# Side-chain changes in a nanobody against a bacterial HTH-type regulator

The nanobody covers a surface of a putative bacterial helix-turn-helix (HTH) transcriptional regulator where helices lie beside strands.

Target sequence: MDVTGDDLLKMLTALSNPHRLRIVGVLSAERDYVSRLAVRLGMSRPLLHMHLARLEAAGLIEGSLELSADGKAMKFFEVTPFALQLTPQTVAEAVKTLTDAATEK

Starting nanobody: QVKLEESGGGLVQAGGSLRLSCAASGRTSSIIWTGWFRQTPGKERELVAAIETDDGATHYADSVKGRFTISRDNAKSTVYLQMNSLKPEDTAVYYCAAETRDSDILYWGPGTQVTVSS

The two are predicted to dock like this:
């Protein structure tokens, strides 16, 4: 499981939020679409959309569009099969591939 | 089925103010929330502020709390973003977005540029 420094930073940044951790937890049990996921999490739709976009950009979830039987659009998300081991040694190895873009923050 | 159009963007000096407007047309009665996102080149769109249609609940990004105010004119199907104490970091294209009760897809406006000079 070799993770680049930039990918490691992206994944850690995306997971550094309790809402996003809960979203990943719920989706790990089953895929779900935005409308139902918002109800299950007790989360407002605009906030859920933002968090899903951040998780998707980091490669932790993937979205797909499906139509219901009556033609309504449902945006489903499912977790990707990511795996991350965090030790001082894996961080030290990942640092070797960090780029200048990662230091702007 | 919903069409959004932003206005009010422009160039302003740091510390200044702008008011963005988002006019909705079409099936506006189905809108459950309207909000503002912003995007700088090479980055993902981020939520700035949103207002829910039914109860008027508002949501703000931490970076704009206390400086930006979202509001809705019930009579005109228009949502406003009052932006005060603007900083160069607020420079972005601002997009209006809305979600309807019958779809998970967001409707987007074409965007309006806001540029804050130091």
């Amino acid at each position: 499981m070799d993770v680049t420094g930039d990918d490691l930073l992206k994944m850690l940044t995306a997971l550094s939020n309790p809402h996003r951790l809960r979203i990943v937890g719920v989706l790990s049990a089953e895929r779900d679409y935005v409308s139902r996921l918002a109800v299950r999490l007790g989360m407002s739709r605009p906030l859920l959309h933002m968090h899903l976009a951040r998780l998707e950009a980091a490669g932790l979830i993937e979205g797909s569009l499906e139509l219901s039987a009556d033609g309504k659009a449902m945006k489903f998300f499912e977790v990707t099969p990511f795996a991350l081991q965090l030790t001082p040694q894996t961080v030290a190895e990942a640092v070797k591939t960090l780029t200048d873009a990662a230091t702007e923050k | 089925q919903v069409k959004l159009e932003e206005s009010g963007g422009g160039l302003v000096q740091a510390g200044g103010s702008l008011r963005l407007s988002c006019a909705a047309s079409g099936r506006t009665s189905s809108i459950i929330w309207t909000g503002w996102f912003r995007q700088t080149p090479g980055k993902e769109r981020e939520l700035v502020a949103a207002i829910e249609t039914d109860d008027g609940a508002t949501h703000y990004a931490d970076s704009v709390k206390g400086r930006f105010t979202i509001s809705r004119d019930n009579a005109k199907s228009t949502v406003y973003l009052q932006m005060n104490s603007l900083k160069p970091e607020d420079t972005a294209v601002y997009y209006c977005a809305a979600e309807t009760r019958d779809s998970d897809i967001l409707y987007w406006g074409p965007g309006t540029q806001v540029t804050v000079s130091s």

Numbering is sequential along each chain and follows no antibody scheme. Every structure, and every gain or loss in binding described here, is computed rather than measured. Each trial modifies the baseline, the best design up to that point.

## Trial 1: L106F

L106F is predicted to leave the binder holding the target far less tightly. In CDR3, Leu106 rests against the target's helical His49. With Phe, no reliable complex emerges, so the rigid ring may suit this site poorly.

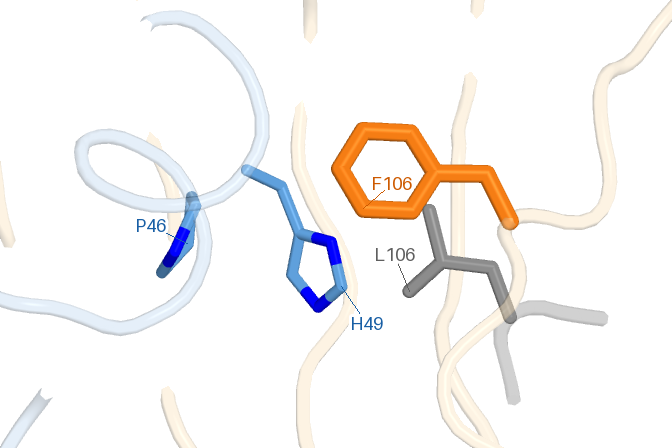
L106F beside target Pro46 and His49, with the old side chain gray, the new one orange and target residues blue. Dashes in these pictures mark polar contacts in a single prediction; the description keeps to bonds found in a majority of the models.

## Trial 2: D102S

For the D102S variant, predicted affinity falls. Asp102 in CDR3 lies against target Lys72, whereas Ser only grazes Lys72 and Ala73. The shorter, neutral residue probably gives up useful contact with a positively charged neighbor.

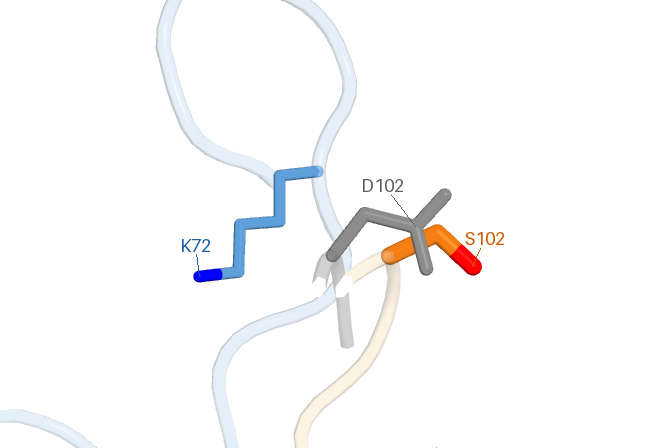
D102S beside target Lys72.

## Trial 3: A50F

A50F appears beneficial to binding in the model. In CDR2, Ala50 touches only target Pro46, while Phe also reaches Ser44. Aromatic rings stack well on proline, which may explain the gain. In the framework, the binder's Arg45 gains a backbone hydrogen bond with target Arg54, and the binder's Leu47 loses contact with target Met50. Phe50 enters the baseline.

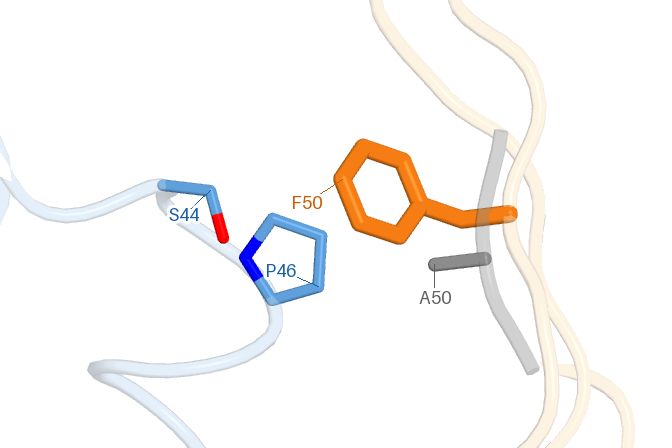
A50F with target Ser44 and Pro46.

## Trial 4: F50L and D104E

Together, F50L and D104E are expected to weaken binding greatly. Leu removes the ring from target Ser44 and Pro46. Glu lengthens CDR3's Asp104, which hydrogen-bonds to target Val34, Ser35, Ala73 and Lys75 and forms a salt bridge with target Arg45. The variant has no dependable placement, and this trial alone cannot separate the changes.

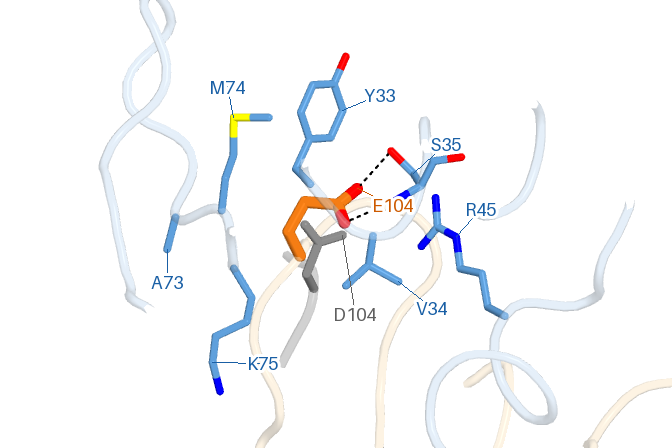
D104E among target Val34, Ser35, Arg45 and Lys75.

## Trial 5: D104S

With D104S, computed affinity drops below the baseline. Ser still touches target Val34 and Lys75 but loses Asp104's hydrogen bonds and salt bridge. The backbone bond from binder Asp102 to target Ala73 also disappears. A short hydroxyl evidently cannot replace a carboxylate that accepts hydrogen bonds from the target's backbone.

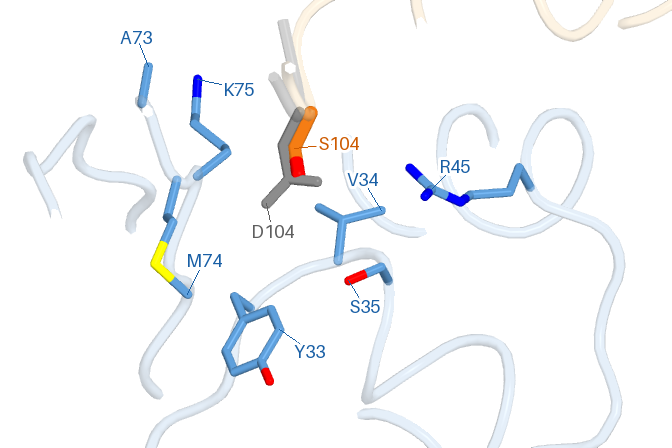
D104S among target Val34, Ser35, Arg45 and Lys75.

## Trial 6: I32P and S103K

The I32P and S103K pair is predicted to be highly detrimental. Ile32 in CDR1 only brushes target Arg45, as Ser103 in CDR3 does target Ala73, so lost contacts hardly explain why the variant finds no settled pose. Proline might distort CDR1, or the lysine might be repelled by target Lys72.

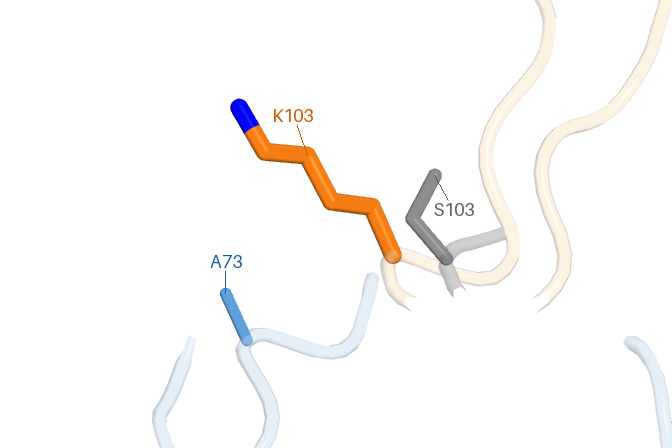
S103K beside target Ala73.

## Trial 7: W33F and E99Q

W33F with E99Q leaves the modelled binding much weaker. Trp33 in CDR1 covers target Arg45 and Pro46, while Glu99 in CDR3 forms a salt bridge with that arginine and a hydrogen bond with target His49. The changes shrink the ring and remove the charge, and either could account for the lack of a reliable complex.

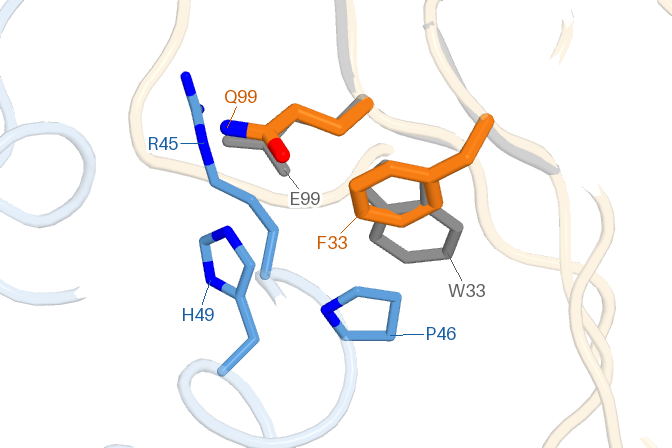
W33F and E99Q laid onto the baseline's pose, with target Arg45, Pro46 and His49.

## Trial 8: I32V and L106F

For the variant with I32V and L106F, predicted affinity falls steeply. Val32 grazes target Arg45 as Ile did, and Phe106 meets target His49 as Leu did, so the contacts offer no explanation. Trial 1 makes L106F the likelier cause.

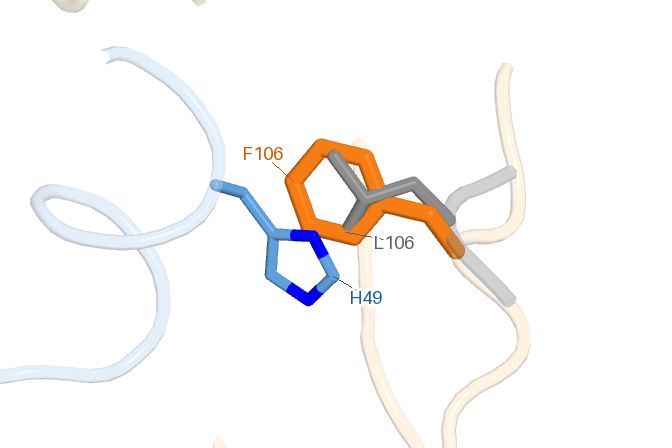
L106F against target His49.

## Trial 9: D104E

On its own, D104E appears to benefit binding in the calculation. Glu keeps the hydrogen bonds to the target's Ser35 side chain and to the backbone of Val34, Ser35, Ala73 and Lys75. Its salt bridge shifts from target Arg45 to Lys72, against which it also packs. The extra methylene plausibly lets the carboxylate serve both the backbone site and the lysine. Glu104 joins the baseline, and the result points to F50L as the liability in trial 4.

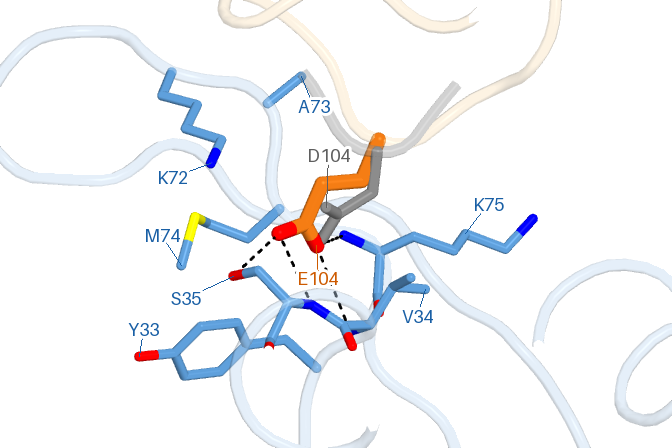
D104E among target Val34, Ser35, Lys72 and Lys75.

## Trial 10: E52R and S103M

E52R with S103M is expected to tighten binding. Position 52 in CDR2 makes no lasting target contact with either residue. Met103 settles against target Ala73, which Ser barely reached, and framework Phe37 gains contact with target Met50. Added nonpolar packing is a plausible reason, although neither change is tested alone. Both are carried forward.

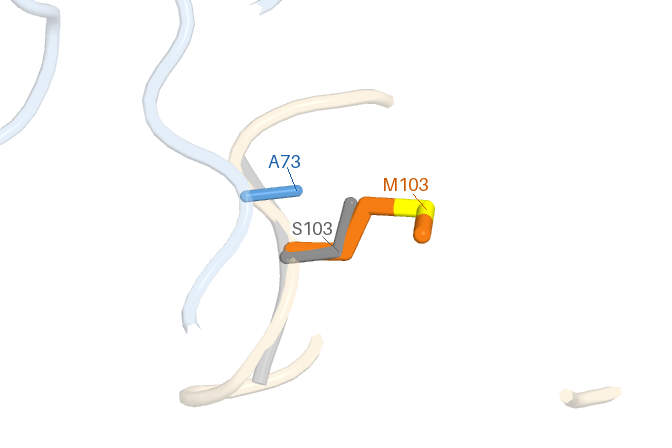
S103M against target Ala73.

## Trial 11: E99K and L106I

With E99K and L106I, computed affinity declines sharply. Lys puts a positive charge where Glu99 paired with target Arg45, and Ile moves the branch point of the side chain that meets target His49. No credible pose results. Charge repulsion is likely, but Ile may contribute.

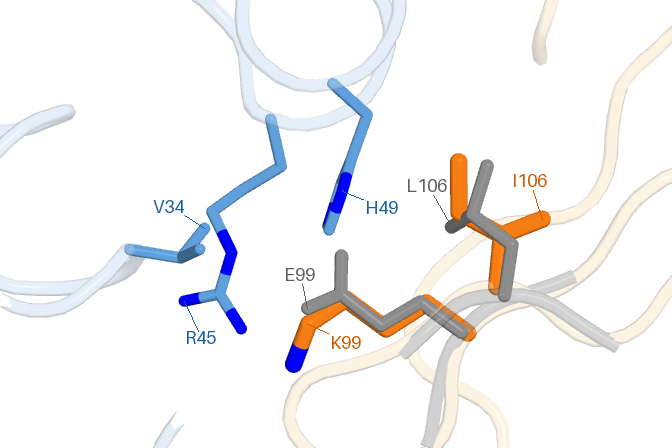
E99K and L106I laid onto the baseline's pose, with target Val34, Arg45 and His49.

## Trial 12: E99I and E104Y

E99I combined with E104Y appears very damaging to modelled binding. The changes remove the carboxylates that pair with target Arg45 and Lys72, and the binder has no dependable placement. Both polar anchors are probably missed, though their shares are unresolved.

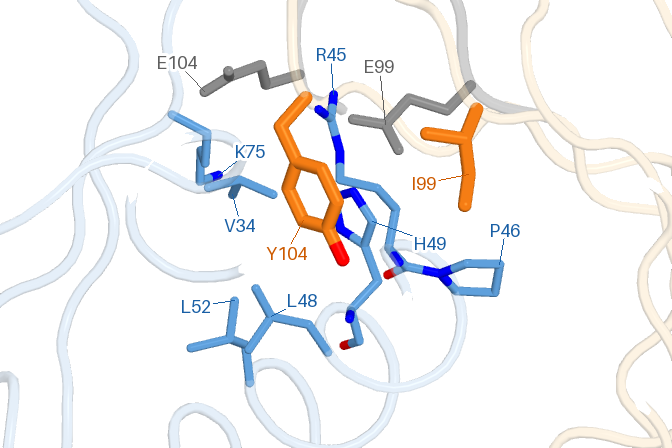
E99I and E104Y laid onto the baseline's pose, with target Val34, Arg45, His49 and Lys75.

## Trial 13: E99G and D102R

E99G and D102R together are predicted to loosen binding greatly. Gly has no side chain to offer target Arg45 or His49. At position 102, whose backbone bonds to target Ala73, Arg brings positive charge near target Lys72. Either could explain the uncertain pose.

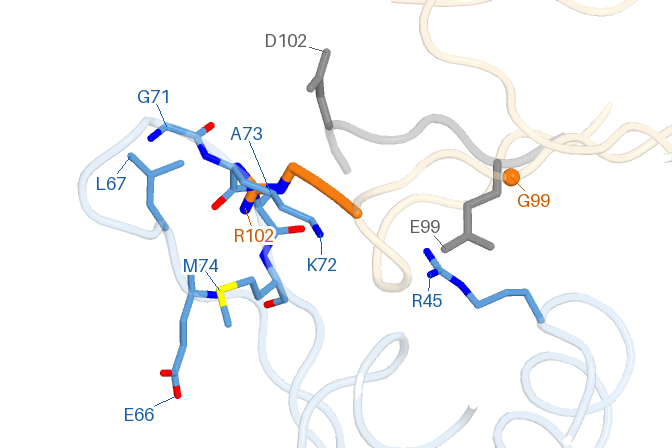
E99G and D102R laid onto the baseline's pose, with target Arg45, Lys72 and Ala73.

## Trial 14: F50T and E104H

For the F50T and E104H variant, expected affinity falls far below the baseline. Thr lacks the ring that covers target Ser44 and Pro46, and His lacks the negative charge suited to the site around target Val34 and Lys72. No reliable complex forms, and the effects cannot be separated.

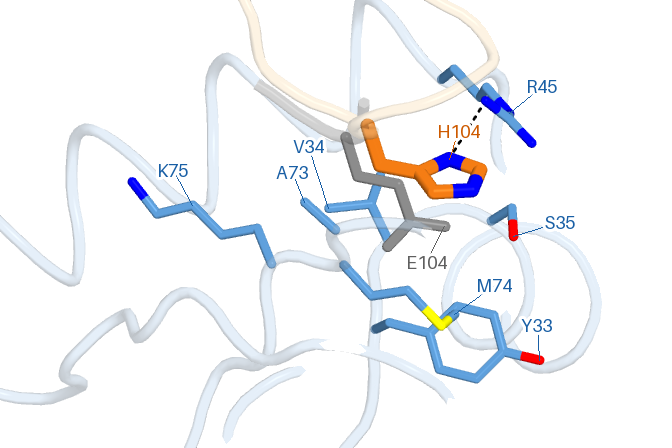
E104H among target Val34, Ser35, Ala73 and Lys75.

## Trial 15: E104Y

E104Y alone appears strongly detrimental in the model. Tyr packs on target Arg45, as binder Ile32 now does, but Glu104's hydrogen bonds and salt bridge are gone, along with the backbone bond from binder Asp102 to target Ala73. Aromatic packing seems a poor substitute for this polar network.

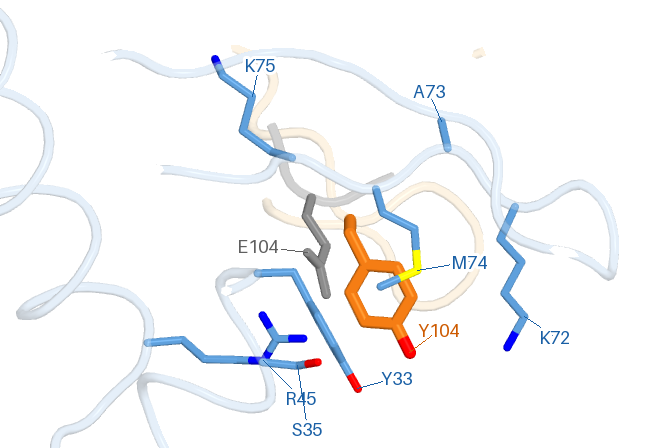
E104Y among target Ser35, Arg45, Lys72 and Lys75.

## Trial 16: E99D

E99D is predicted to leave the binder much less tightly bound. Asp retains the salt bridge with target Arg45 and the hydrogen bond with target His49, but no longer packs against the histidine. That small difference only partly explains so large a loss, and suggests that reach matters as well as charge.

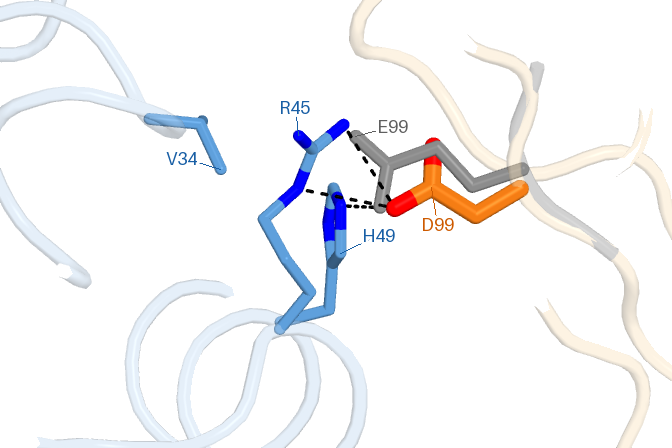
E99D with target Val34, Arg45 and His49.

## The resulting design

The best design is that of trial 10, carrying A50F, E52R, S103M and D104E. It is predicted to bind far better than the starting nanobody, with a confidently modelled interface.

Final sequence: QVKLEESGGGLVQAGGSLRLSCAASGRTSSIIWTGWFRQTPGKERELVAFIRTDDGATHYADSVKGRFTISRDNAKSTVYLQMNSLKPEDTAVYYCAAETRDMEILYWGPGTQVTVSS

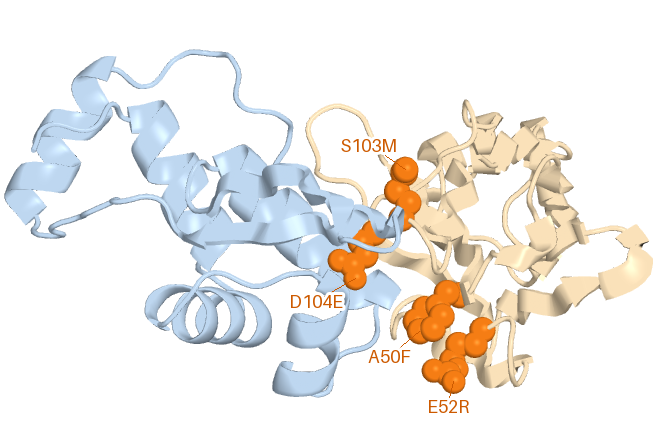
The final complex, with the target pale blue, the binder pale orange and side chains that differ from the start as orange spheres.

## What the predictions favor

The predictions favor glutamates at binder positions 99 and 104. Glu99 spans target Arg45 and His49, and even Asp falls well short. Glu104 engages target Lys72 and the backbone around Val34, Ser35 and Lys75. Asp serves less well there, and Ser and Tyr lose the network.

Around these anchors, the preferred binder has Phe50 over target Ser44 and Pro46, Leu106 against target His49, and Asp102 beside the target's strand. Met103 on target Ala73 is supported only together with Arg52. Trp33 covers target Arg45 and Pro46 but is never changed alone.

The predictions argue against removing or shortening either glutamate, and against Leu at 50, Ser at 102 and Phe at 106. Positive charge at 99, 102 or 103 also looks unfavorable, although that evidence comes only from paired changes.